Interviewer: What surface does this nanobody cover on its target, a recombinase domain-containing protein from Pseudomonadota?

The target sequence: MSSRVNRKLENSARVCIMIDRFRADGITEPGMLADALNAAGLRTNRGALWSLVEILRFQARPRPAKQIEAVLQLMRYKLI

The starting nanobody: EVQLVESGGGLVQAGGSLRLSCVASGITFPSKLMAWYRQPPGNERDWVATIYGDLLFYADSVKGRFTVSRDNAKNTLYLQMNSLEPEDTATYYCWDFRNRIWGQGTLVTVSS

Designer: It covers a mostly helical patch where target M18, F22, I27, M32, A36, A39 and A40 form a nonpolar surface, edged by charged R21, D25 and D35. Every structure and outcome here is a computed prediction, with no laboratory measurement behind it. Numbering is sequential along each chain and follows no antibody scheme.

Interviewer: Binder L55, in CDR2, rests against target M18. What does L55->F do?

Designer: It is predicted to improve binding and becomes the template, the design that further changes build on. The ring keeps M18 and reaches target R21 and M75, probably because it offers a broader surface.

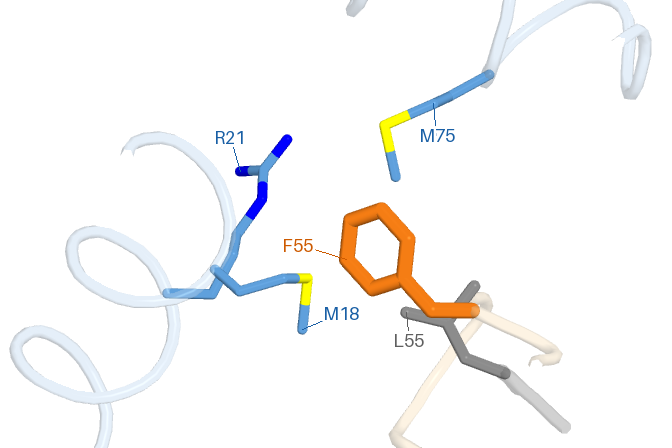
L55->F, with the old side chain gray, the new one orange, and target M18, R21 and M75 blue. Here and below, any dashes link polar atoms that lie close in one sampled model; the text goes by what most predictions agree on, which may be fewer bonds.

Interviewer: With F55 against target M18, R21 and M75, what about F55->D?

Designer: That variant is less likely to bind, by the model. Aspartate forms a salt bridge with R21, which apparently cannot replace the lost nonpolar contact.

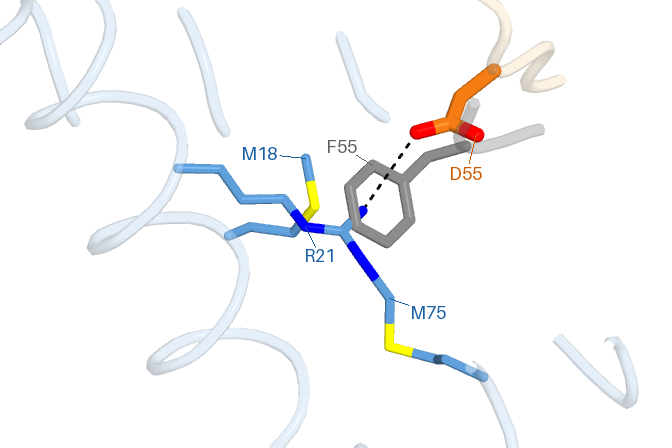
F55->D beside target M18, R21 and M75.

Interviewer: In CDR1, L33 touches target F22 and A36. How does L33->Y fare?

Designer: It is predicted to impair binding severely. The model cannot place the binder reliably, so there are no contacts to explain why.

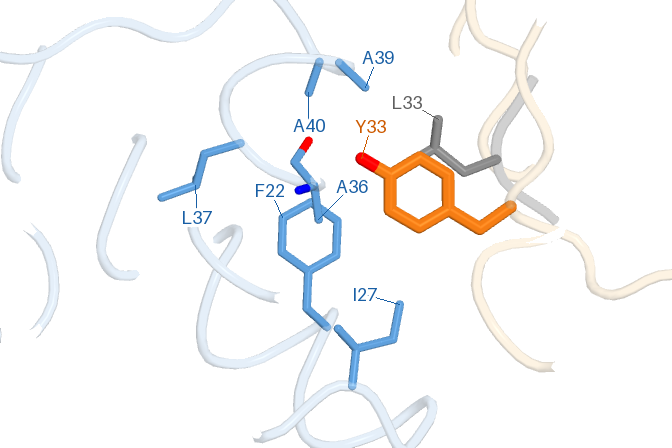
L33->Y among target residues including F22, A36 and A39.

Interviewer: And L33->F, at that same spot by target F22 and A36?

Designer: This change is predicted to stabilize the complex and joins the template. F33 keeps both neighbours and adds target A39, while binder F55 reaches target L72. Tyrosine differs only by its hydroxyl, which suggests this site lacks room or a polar partner for that group.

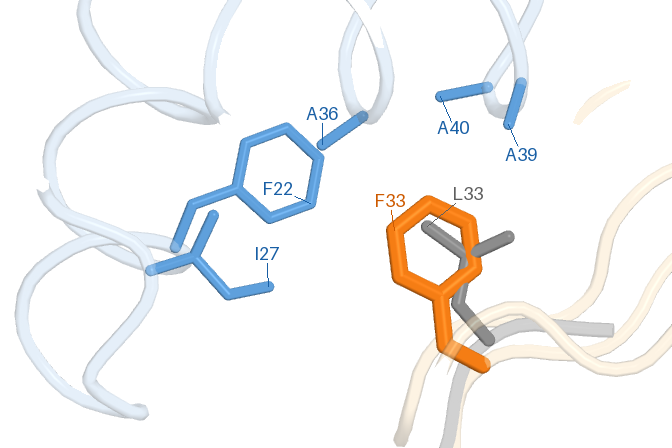
L33->F with target F22, I27, A36, A39 and A40.

Interviewer: F55 now meets target M18, R21, L72 and M75. What happens with F55->Y?

Designer: The change is predicted to impair binding. Tyrosine hydrogen-bonds to R21 but loses L72, and binder F57 loses M75. Accommodating the hydroxyl may disturb the nearby packing.

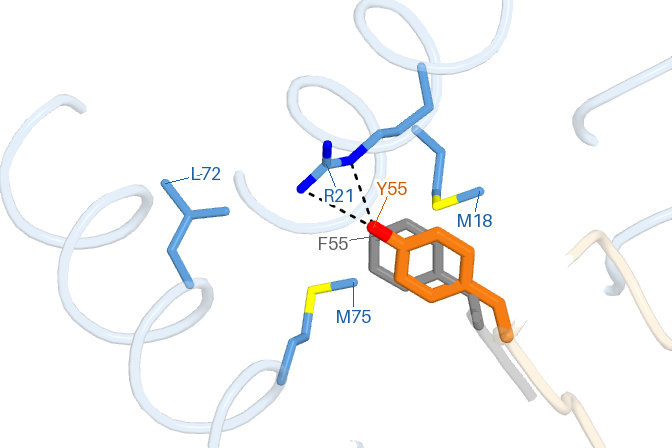
F55->Y near target M18, R21, L72 and M75.

Interviewer: What about F33->W, where phenylalanine lies against target F22, A36 and A39?

Designer: By the model, binding becomes far less likely. No dependable arrangement emerges, so I can only infer that tryptophan is too bulky here.

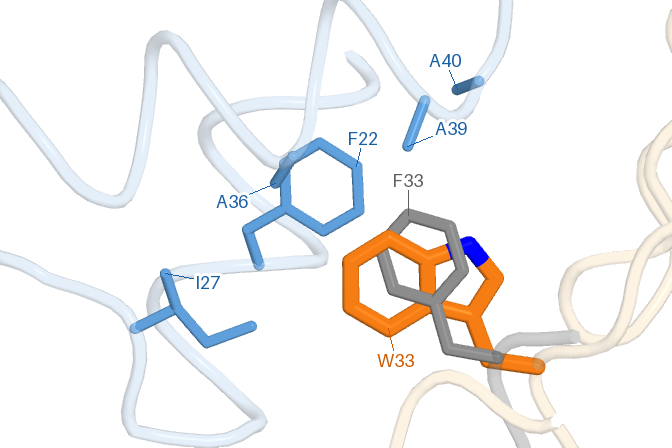
F33->W with target F22, I27, A36, A39 and A40.

Interviewer: In CDR2, Y52 contacts target M18 and F22 and hydrogen-bonds to D25 and the R21 backbone, while binder L56 grazes target K78. What does Y52->D + L56->F do?

Designer: Together they are predicted to destabilize the complex greatly, and the binder's placement is uncertain. Trading a ring for a negative charge near D25 is a plausible cause, but this variant cannot separate the two changes.

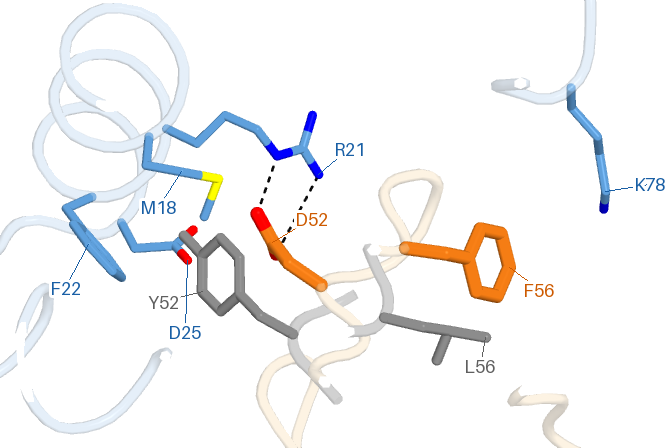
Y52->D + L56->F with target M18, R21, F22, D25 and K78.

Interviewer: And L56->Y alone, given leucine's faint contact with target K78?

Designer: Predicted binding is essentially unchanged, so the template keeps leucine. Tyrosine settles against K78 while binder F55 loses target L72, perhaps an even trade.

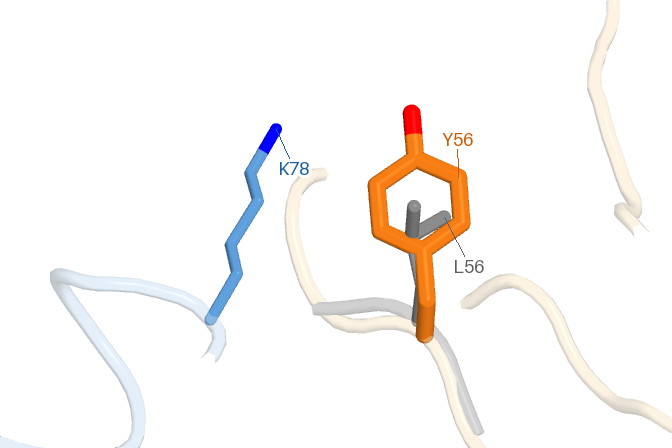
L56->Y next to target K78.

Interviewer: In CDR3, F97 covers target I27, M32, D35 and A36. How does F97->K fare?

Designer: It is much less likely to bind, by the model. Lysine touches only target A36 and A39, and binder R100 loses the salt bridge it makes to D35 in the template. A charge probably sits poorly on this largely nonpolar patch.

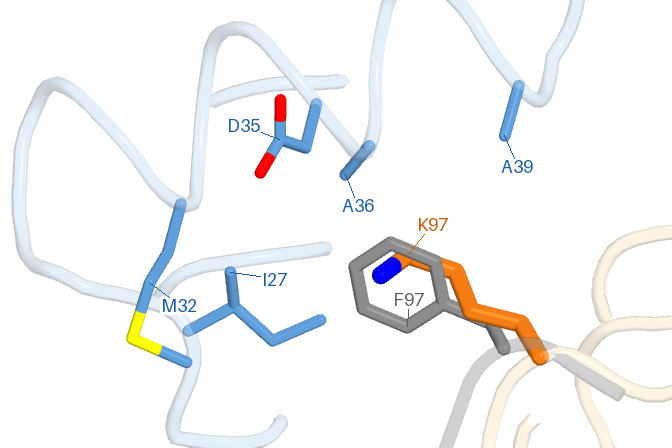
F97->K with target I27, M32, D35, A36 and A39.

Interviewer: What about the opposite charge on that patch, F97->D?

Designer: That is predicted to impair binding sharply too. There is no trustworthy pose to inspect, though burying an acid near target D35 would probably be costly.

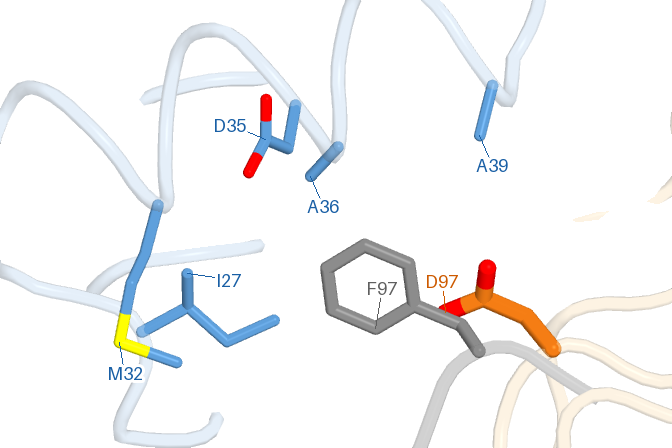
F97->D with target I27, M32, D35, A36 and A39.

Interviewer: Binder A35, in CDR1, just brushes target A39. What follows from A35->P?

Designer: The model predicts a strongly destabilized complex. Proline presses against A39, but binder T50, F55 and F57 lose target A40, L72 and M75, respectively. Its rigid backbone, lacking an amide hydrogen, may distort the binding face.

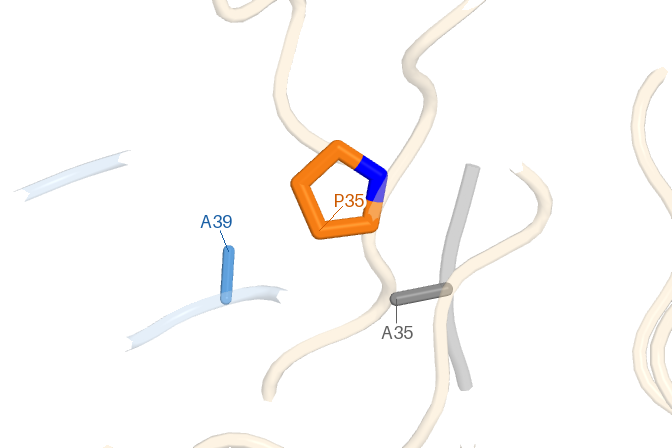
A35->P beside target A39.

Interviewer: In CDR2, F57 sits against target M18, A40 and M75. What about F57->M?

Designer: Binding is far less likely, by the model. Methionine only skims M18 and A40, suggesting that a flexible chain cannot fill the ring's space.

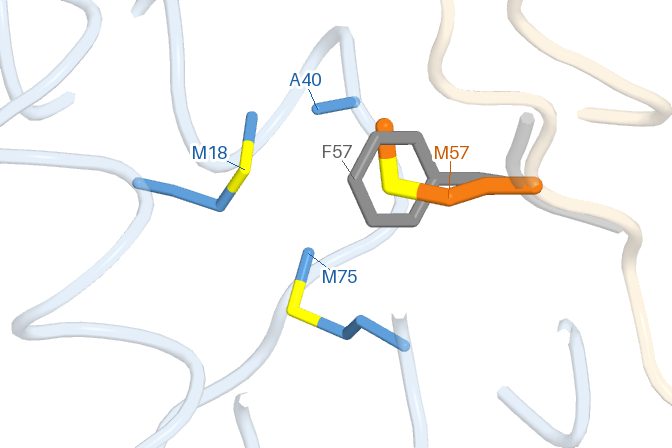
F57->M with target M18, A40 and M75.

Interviewer: R100, in CDR3, touches target M32 and forms a salt bridge with D35. What does R100->K do?

Designer: It leaves predicted binding about level, and arginine stays. Lysine loses the bridge and hardly reaches M32, so those contacts seem to contribute little.

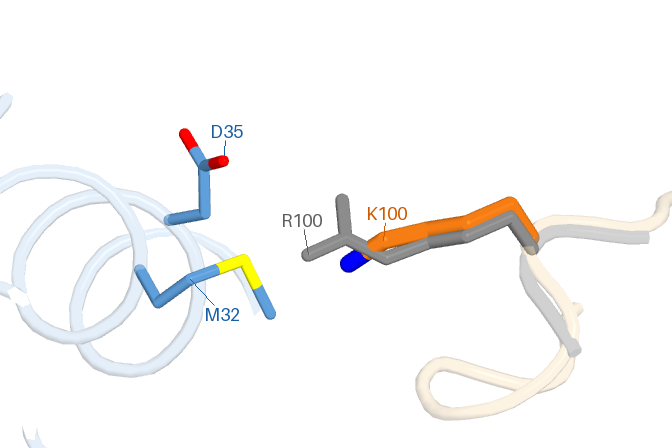
R100->K near target M32 and D35.

Interviewer: Returning to F57, against target M18, A40 and M75, how does F57->L fare?

Designer: It is predicted to impair binding heavily. Leucine meets target L42 instead, and although new backbone hydrogen bonds appear elsewhere, binder T50 and Y52 lose theirs to target A39 and R21. Being nonpolar is apparently not enough here.

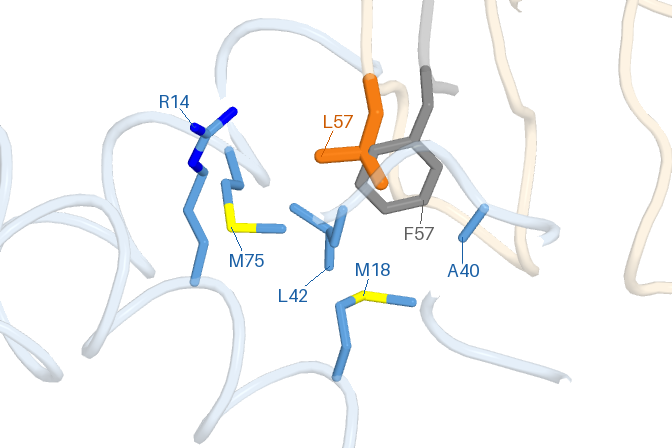
F57->L with target R14, M18, A40, L42 and M75.

Interviewer: And L56->Q, where leucine lies just within reach of target K78?

Designer: The model sees no real difference, so the template stands. Glutamine hydrogen-bonds to K78, but such a peripheral bond probably gains little over bonding to water.

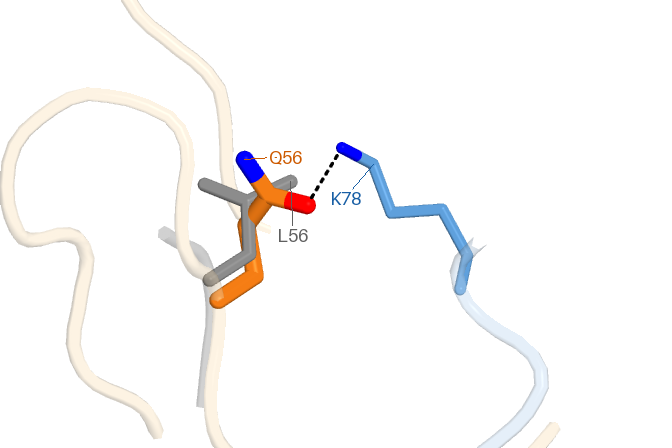
L56->Q next to target K78.

Interviewer: Y52 lies against target M18 and F22, bonding to D25 and the R21 backbone. What happens with Y52->R?

Designer: The complex is predicted to be greatly destabilized. Arginine keeps M18 but sits close to the positive R21, the binder shifts, and binder K32 loses its salt bridge to D25. Charge repulsion and the missing ring probably both contribute.

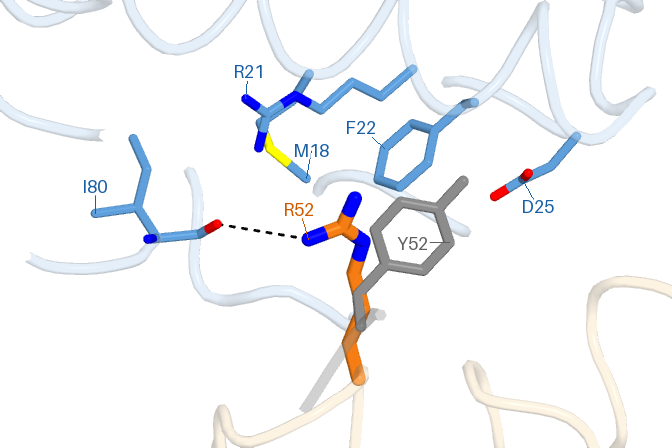
Y52->R with target M18, R21, F22, D25 and I80.

Interviewer: F57 meets target M18, A40 and M75, and F97 meets target I27, M32, D35 and A36. What about F57->W + F97->L?

Designer: The pair is predicted to improve binding, and both enter the template. In a shifted pose, W57 contacts target M18, F22 and A40, L97 keeps I27 and A36, and binder W95 reaches D35. The larger ring may fill its site better while leucine preserves a nonpolar contact, but neither change can be credited alone.

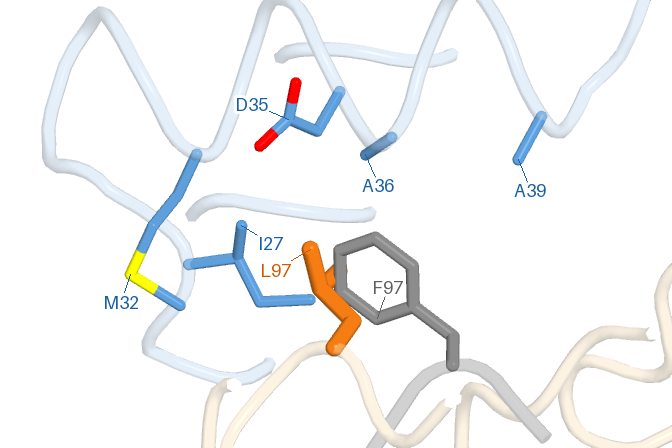
F97->L with target I27, M32, D35, A36 and A39.

Interviewer: Which design comes out best overall?

Designer: That last variant, carrying L33->F + L55->F + F57->W + F97->L. By the model, it is far more likely to bind than the starting nanobody, and its interface is predicted with confidence.

Its sequence: EVQLVESGGGLVQAGGSLRLSCVASGITFPSKFMAWYRQPPGNERDWVATIYGDFLWYADSVKGRFTVSRDNAKNTLYLQMNSLEPEDTATYYCWDLRNRIWGQGTLVTVSS

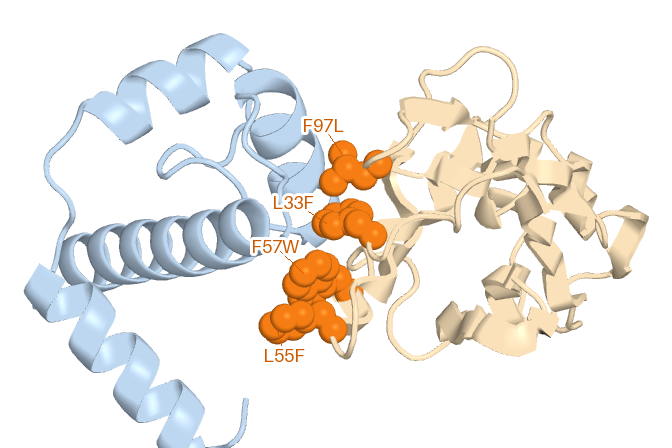
The final complex, with the target pale blue, the binder pale orange and the changed side chains as orange spheres.

Interviewer: So what does this target want from a binder?

Designer: The predictions favor well-fitted nonpolar side chains over its helices. At binder position 33 they favor phenylalanine and strongly disfavor tyrosine or tryptophan. Position 55 also prefers phenylalanine, even over residues that make polar bonds to target R21. Position 52 seems to need tyrosine's combination of a ring and hydrogen bonding. Position 57 suits an aromatic ring and 97 a nonpolar side chain, with tryptophan and leucine favored as a pair.

Around these, binder W47 and T50 hydrogen-bond to the target A39 backbone, and binder K32 pairs with target D25, though no variant tests their importance directly. Positions 56 and 100 appear tolerant. The predictions argue against charges at 52, 55 and 97, methionine or leucine at 57, and proline at 35. On this surface, they favor keeping snug nonpolar contact over trading it for a new hydrogen bond or salt bridge.